Variants of a minibinder against a Plesiomonas N-acetyltransferase

The target was an N-acetyltransferase from Plesiomonas.

Target sequence: MIRAFTADDMNTVINLWLAASIDAHDFVEPDYWHSKIDTVRNDYLPVSSTWVYCEDDEVKGFYSLLENKLAALFVDPKHQQNGIGSELLQHAIAQQDDLHLTVYAQNFDAVRLYKKHGFTIQGEQVNMYTGHPEFIMTRA

Starting binder sequence: MVNLNSLSEDEALKELRRLARELKKMPNATIDILLNGQEYVLERREIGDWVYIYLRNVSTGISYVVADFKKGDDLLLAEPI

Folding the sequences together gives this model.
């Protein structure tokens, strides 16, 4: 089910990231996410530890770690509410138990998921680029 | 005090990125910023191996995350994921 990301997954993961980002963040202009495709492809994914949830030869979600930061956790909008996010998050926690993350405060489903798995809000910040509030969450 | 009042929004953001790169080199420093007639402090905070660069409005206390990086790595812009 969950396996390491490979170069063959790049386009699929980028498309999933884009679709899930737009879906989860209706308070941010879609053009913002389109403008970041090259950054994700060239700057984030090559230096991250990335794992994909694969079922029936279809990648349905992924997460990325940058050391103790959970930098990404995304589930294909078509497959949400099926426990995939929880499985990915539990897999990430098994890799590192001292994780932290940032998440938009308005992404209520993501905040709820993180709280369910032992993350607590440790602070608040505003993303300089989108202008929207984020929580900093850590897992004890 | 670094005065960014006369800069366009894009120019101010570019200069904040440059200053964030300077703070990457100086873990205990802060930079006082004047932007749009308001005073801010550009400062860094650490969470484990991660460092965050904040622009904090002095009057409101609101902190805007400008960038983050893993210690020893290049500065990344704080992007939503």
């Amino acid at each position: 089910m969950i396996r390491a990301f490979t170069a063959d997954d790049m386009n699929t993961v980028i498309n999933l990231w884009l679709a899930a980002s737009i879906d989860a963040h209706d308070f941010v202009e879609p053009d913002y996410w389109h403008s970041k495709i090259d950054t994700v492809r060239n700057d984030y994914l090559p230096v991250s530890s990335t794992w994909v949830y694969c079922e029936d030869d279809e990648v349905k979600g992924f997460y990325s770690l940058l050391e103790n930061k959970l930098a990404a956790l995304f589930v294909d909008p078509k497959h949400q509410q099926n426990g995939i996010g929880s499985e990915l998050l539990q897999h990430a926690i098994a890799q590192q138990d001292d994780l932290h993350l940032t998440v938009y405060a308005q992404n209520f489903d993501a905040v709820r998921l993180y709280k369910k798995h032992g993350f607590t809000i440790q602070g608040e910040q505003v993303n300089m680029y989108t202008g929207h509030p984020e929580f900093i969450m850590t897992r004890a | 005090m670094v005065n960014l009042n006369s800069l366009s929004e894009d120019e101010a953001l570019k200069e904040l990125r440059r200053l964030a790169r300077e703070l990457k080199k100086m873990p205990n420093a802060t930079i006082d910023i004047l932007l749009n007639g308001q005073e801010y402090v550009l400062e860094r905070r650490e969470i484990g191996d991660w460092v965050y660069i904040y622009l904090r409005n002095v009057s409101t206390g609101i902190s805007y995350v400008v960038a983050d990086f893993k210690k020893g790595d290049d500065l990344l812009l704080a992007e939503p994921i």

All structures and binding outcomes here are predictions drawn from a computed interface, not measurements.

1. With the starting design as the template, the first variant put arginine in place of Leu13 and tyrosine in place of Glu79. It came out behind in the prediction. Leu13, in the binder's first helix, had rested on target Met128, while the loop residue Glu79 had formed a salt bridge with target Lys36 and a hydrogen bond with target Tyr32. The variant could not be placed reliably, so its new contacts were unknown.

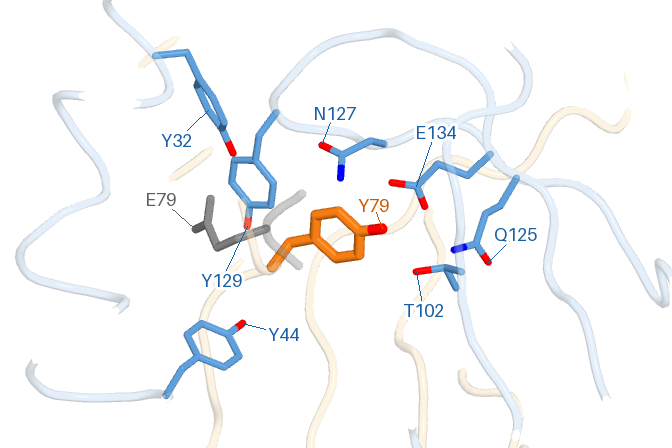
Tyrosine (orange) in place of Glu79 (gray), overlaid on the template's pose, with target residues including Tyr32, Tyr44 and Tyr129 in blue. These views use one predicted model apiece and draw its polar contacts as dashes; the description keeps to bonds found in a majority of the models.

2. Leucine in place of Tyr52, again with tyrosine in place of Glu79, was expected to reduce affinity sharply. Tyr52, on the binder's third strand, had hydrogen-bonded to target Lys69 and His100 and lain against His100 and Thr102. Leucine has neither the hydroxyl nor the flat ring for that double role, a plausible cost, although no dependable model of the complex emerged.

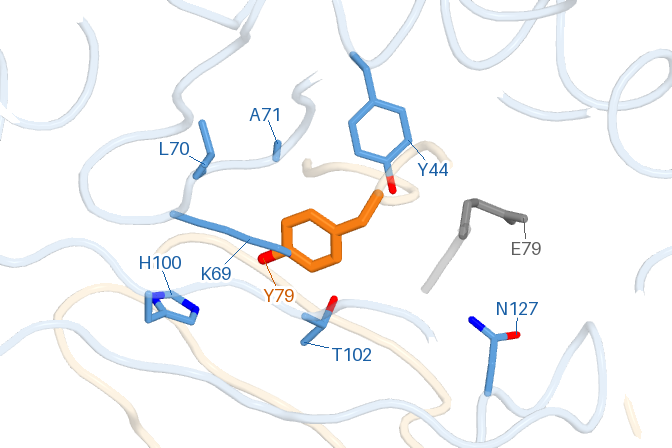
Tyrosine in place of Glu79, overlaid on the template's pose, with target Tyr44, Lys69 and His100.

3. Leucine in place of Val66 and serine in place of Asp73 came out far ahead in the prediction, and this variant became the template. Neither site explained the gain directly: binder position 66, on the fourth strand, kept its backbone hydrogen bond to target Tyr129, and loop position 73 still made no lasting contact. Elsewhere, binder Tyr52 gained packing against target Gln125 and Ile136, and binder Trp50 traded contact with target Leu66 for a hydrogen bond to Asn68. Binder Asp49 also no longer sat near target Glu67, which may have eased repulsion.

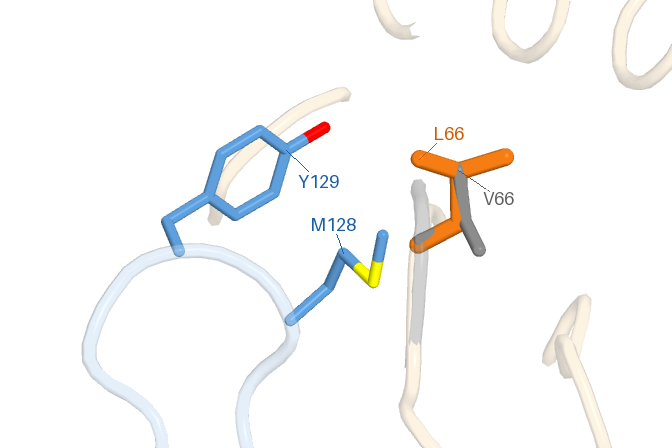
Leucine in place of Val66, with target Met128 and Tyr129.

4. Valine in place of Tyr52, paired with isoleucine in place of Pro80, fell far behind in the prediction and gave no trustworthy binding arrangement. Pro80, in the binder's terminal loop, had only grazed target Tyr44 and Asn127, whereas Tyr52 had engaged target His100, Thr102, Gln125 and Ile136. A short valine could hardly span that surface, making it the likelier cause.

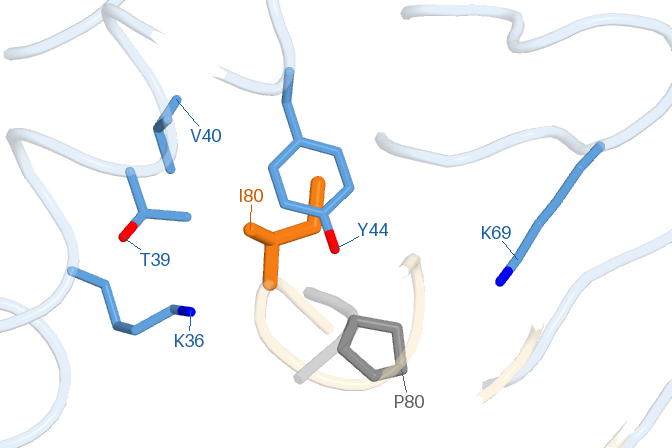
Isoleucine in place of Pro80, overlaid on the template's pose, with target Lys36, Thr39 and Tyr44.

5. The next variant carried phenylalanine in place of Leu16 and valine in place of Pro80, and was expected to reduce affinity. In the first helix, Phe16 packed against target Met128, which leucine had only brushed, and Val80 gained a backbone hydrogen bond to target Asn127. These added contacts did not explain the loss.

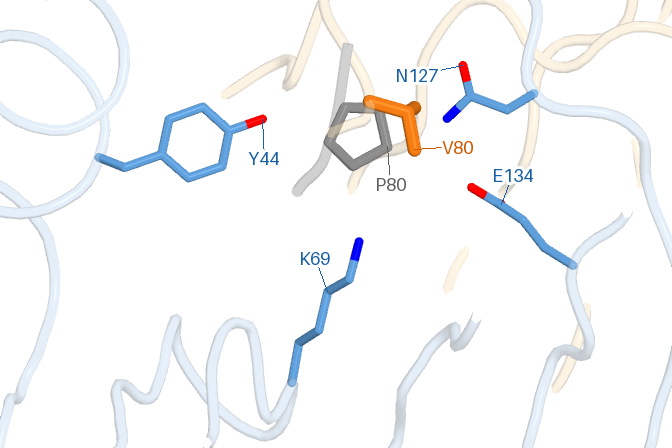
Valine in place of Pro80, with target Tyr44, Lys69, Asn127 and Glu134.

6. With leucine in place of Tyr52 and tryptophan in place of Glu79, predicted affinity dropped steeply. The variant's position on the target was uncertain, but the edits removed the groups that had bonded to target His100, Tyr32 and Lys36. Each replacement of Tyr52 with a smaller aliphatic residue had fared very poorly, suggesting that its ring and hydroxyl mattered, though a second edit was always present.

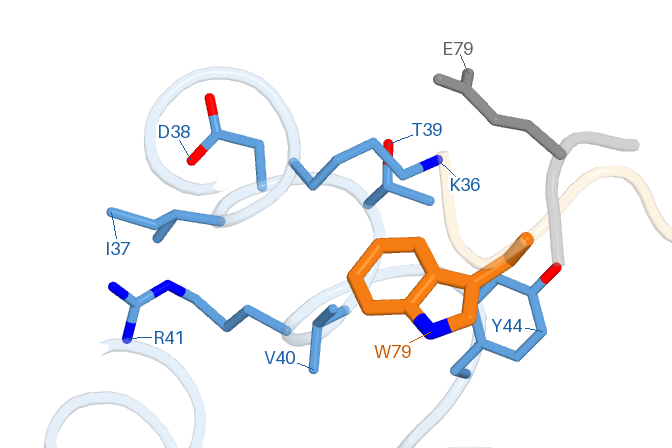
Tryptophan in place of Glu79, overlaid on the template's pose, with target Lys36, Val40 and Tyr44.

7. Tyrosine in place of Ala78 and glutamine in place of Glu79 left predicted affinity about unchanged, and the template was kept. Ala78 had made a backbone hydrogen bond to target Tyr44, which Tyr78 merely skimmed. Gln79 still lay against target Tyr129 but lacked glutamate's links to Tyr32, Lys36 and Tyr44, and the binder's fourth strand also lost backbone bonds. The salt bridge at position 79 therefore appeared dispensable, as charge pairs exposed to water often are.

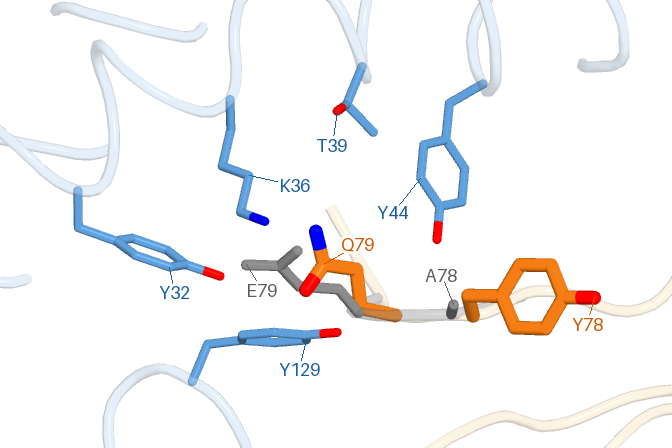
Tyrosine in place of Ala78 and glutamine in place of Glu79, with target Tyr32, Lys36, Tyr44 and Tyr129.

8. Glycine in place of Val65, together with glutamine in place of Ala78, was expected to enhance affinity, and both edits entered the template. On the fourth strand, Gly65 kept the backbone pairing with target Val126 but gave up valine's backbone bond to Met128 and its packing on Gln125. Binder Gln78 now hydrogen-bonded to that same Gln125, and its backbone bond went to target Tyr129 instead of Tyr44. Removing valine may have made room for the glutamine, but neither edit was tested alone.

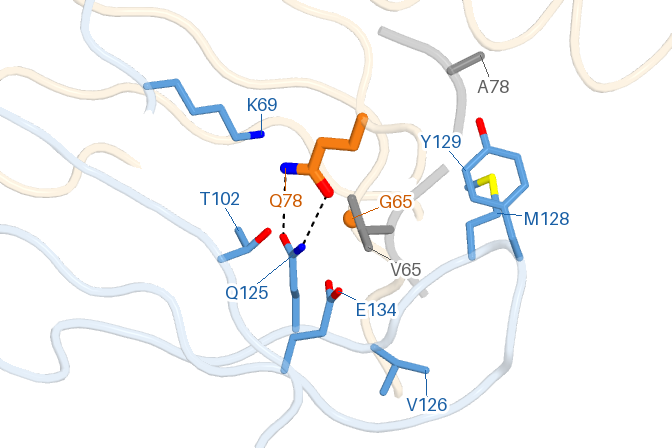
Glycine in place of Val65 and glutamine in place of Ala78, with target Gln125, Val126, Met128 and Tyr129.

9. Asparagine in place of Tyr64 and asparagine in place of Asp68, both on the fourth strand, put the variant far behind in the prediction. Tyr64 had covered target Val126 and Met128; the smaller amide still touched Met128 but exchanged the Val126 packing for a hydrogen bond to that residue's backbone. Neutralizing binder Asp68 removed its salt bridge to target Lys69 and left only faint contact with Lys69 and His100. Lost hydrophobic cover, lost charge pairing or both could have been responsible.

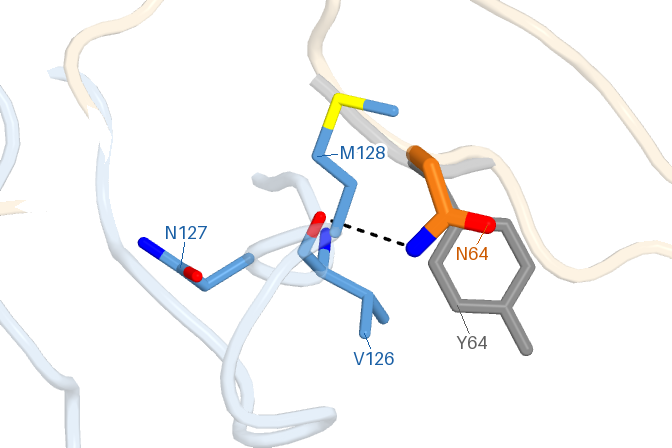
Asparagine in place of Tyr64, with target Val126, Asn127 and Met128.

10. Aspartate in place of Asn36 and serine in place of Gly65 came out level in the prediction, so neither was carried forward. Binder loop position 36 had no stable contact before or after. Ser65 regained packing on target Gln125 and the backbone bond to Met128, but binder Ile47, Tyr54 and Leu66 each lost some packing. Gains and losses across the interface may have cancelled.

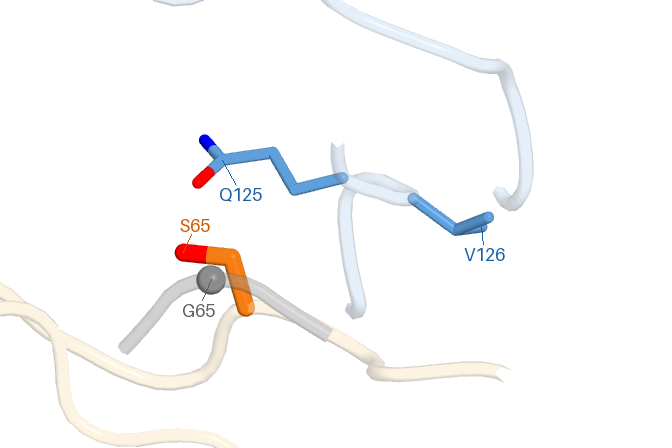
Serine in place of Gly65, with target Gln125 and Val126.

11. A variant with arginine in place of Trp50 and glutamine in place of Tyr54, both on the third strand, was expected to reduce affinity greatly. The binder sat differently on the target, although Arg50 still lay against target Asn68 and His100, as tryptophan had. Gln54 replaced tyrosine's packing on target Gln125 and Ile136 with hydrogen bonds to Gln125 and the Glu124 backbone. Flexible, charged arginine may have been a poor substitute for a rigid ring, but this variant alone could not separate the edits.

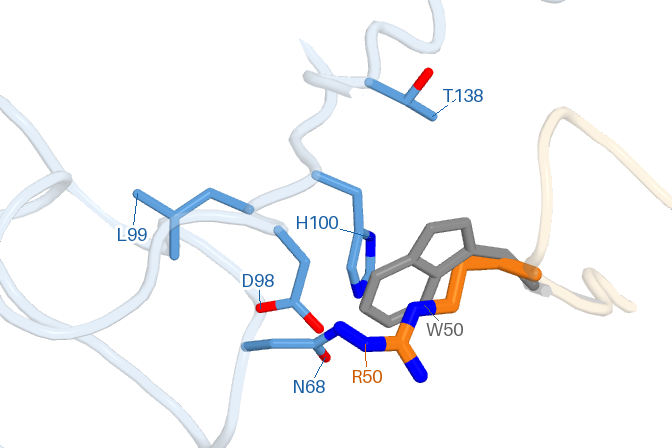
Arginine in place of Trp50, with target Asn68, Asp98 and His100.

12. Isoleucine in place of Leu76 and serine in place of Gln78 came out behind in the prediction. In the terminal loop, Ile76 touched target Leu66 and Lys69, as leucine had. Ser78 kept the backbone bond to target Tyr129 but lost the hydrogen bond to Gln125, probably for lack of reach. Binder Leu55 also lost contact with target Met128, which may have added to the cost.

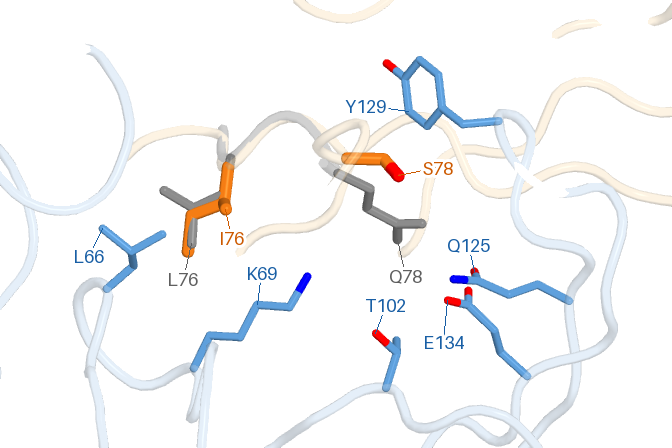
Isoleucine in place of Leu76 and serine in place of Gln78, with target Leu66, Lys69, Gln125 and Tyr129.

13. For tyrosine in place of Trp50 and tyrosine in place of Ser73, a large reduction in affinity was expected. Trp50 had leaned on target Asn68 and His100, while Ser73 had scarcely reached target Glu67. No reliable complex was obtained. Taken with the arginine variant, this hinted that position 50 needed tryptophan's broad ring, though added bulk at 73 could also have hurt.

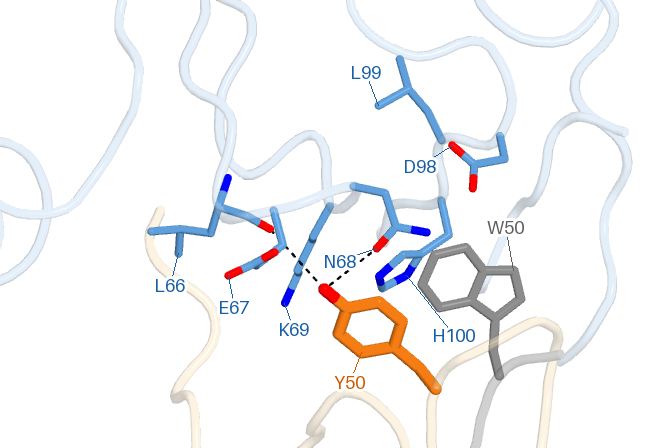
Tyrosine in place of Trp50, with target Asn68, Lys69, Asp98 and His100.

14. Tyrosine in place of Arg17 and lysine in place of Gln78 left the variant behind the template in the prediction. Position 17, in the first helix, hydrogen-bonded to target Tyr129 either way. Lys78 gained a salt bridge to target Glu134, a hydrogen bond to Thr102 and packing on Met128 and Tyr129, but lost the Gln125 bond and brought its positive charge near target Lys69. Those costs, with binder Leu55 again leaving target Met128, may have outweighed the new contacts.

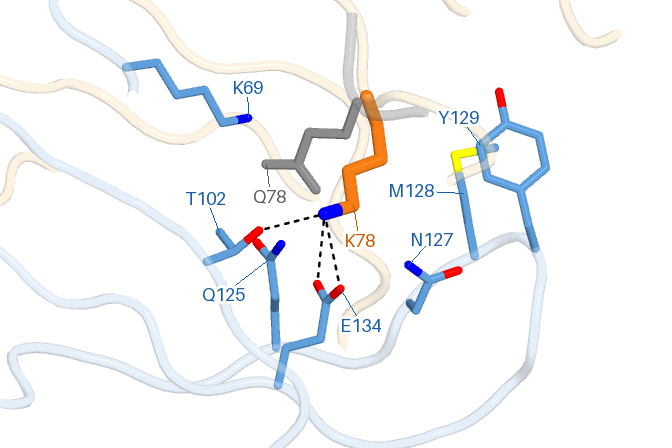
Lysine in place of Gln78, with target Lys69, Thr102, Gln125 and Glu134.

15. Asparagine in place of Leu55 and methionine in place of Lys70 came out far behind in the prediction. Leu55, on the third strand, had nestled against target Met128, and Lys70, on the fourth, had formed a salt bridge with target Asp98. Making the hydrophobic residue polar and the charged one neutral plausibly spoiled both matches, but the modelled complex was too uncertain to show it.

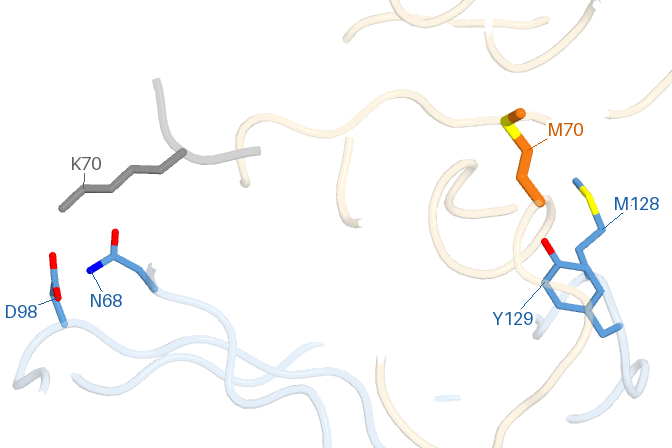
Methionine in place of Lys70, overlaid on the template's pose, with target Asn68 and Asp98.

16. Glutamine in place of Tyr54 and tyrosine in place of Leu77 were together expected to enhance affinity, and the variant became the template. Gln54 again exchanged packing on target Gln125 and Ile136 for hydrogen bonds to Gln125 and the Glu124 backbone, polar partners well suited to an amide. Loop position 77 made no persistent contact with either side chain. Gln54 was thus the likelier contributor, which also pointed to Arg50 as the liability in variant 11, although an indirect effect of Tyr77 remained possible.

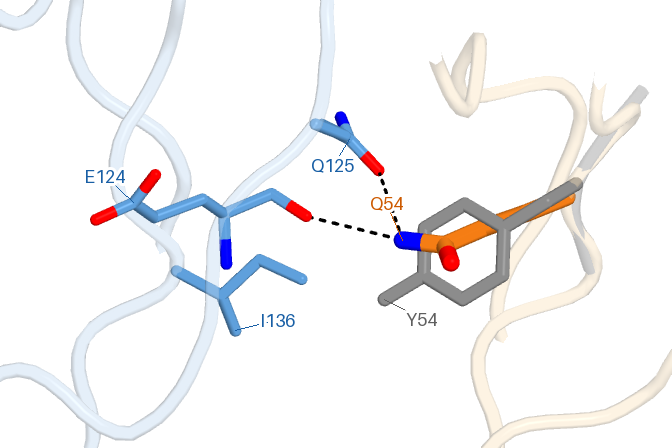
Glutamine in place of Tyr54, with target Glu124, Gln125 and Ile136.

Variant 16 was the best overall, with a confidently modelled interface, and came out far ahead of the starting design in the prediction. It differed from the start by carrying Gln54, Gly65, Leu66, Ser73, Tyr77 and Gln78.

Final binder sequence: MVNLNSLSEDEALKELRRLARELKKMPNATIDILLNGQEYVLERREIGDWVYIQLRNVSTGISYGLADFKKGSDLLYQEPI

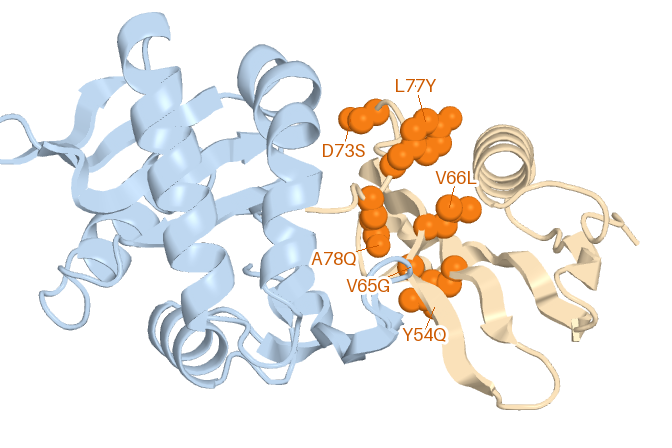
The final complex, with the target in pale blue, the binder in pale orange and side chains that differ from the start as orange spheres.

The predictions favored a binder that paired its backbone with target Val126 through positions 63 and 65, with glycine or serine at 65. They favored large aromatic side chains at binder positions 50, 52 and 64: tryptophan against target His100, tyrosine across His100, Thr102 and Ile136, and tyrosine over Val126 and Met128. Binder Leu55 and Leu66 added hydrophobic cover for target Met128. Polar parts of the target were best met by glutamines at binder positions 54 and 78, both bonding to target Gln125, and by opposite charges, with binder Asp68 facing target Lys69 and binder Lys70 facing target Asp98.

The predictions disfavored smaller aliphatic residues at binder position 52, arginine or tyrosine at 50, asparagine at 55 or 64, loss of charge at 68 or 70, and serine or lysine at 78. Variants with an aromatic residue at 79 or without Pro80 also fell behind. Because the edits came in pairs, each of these preferences remained an inference.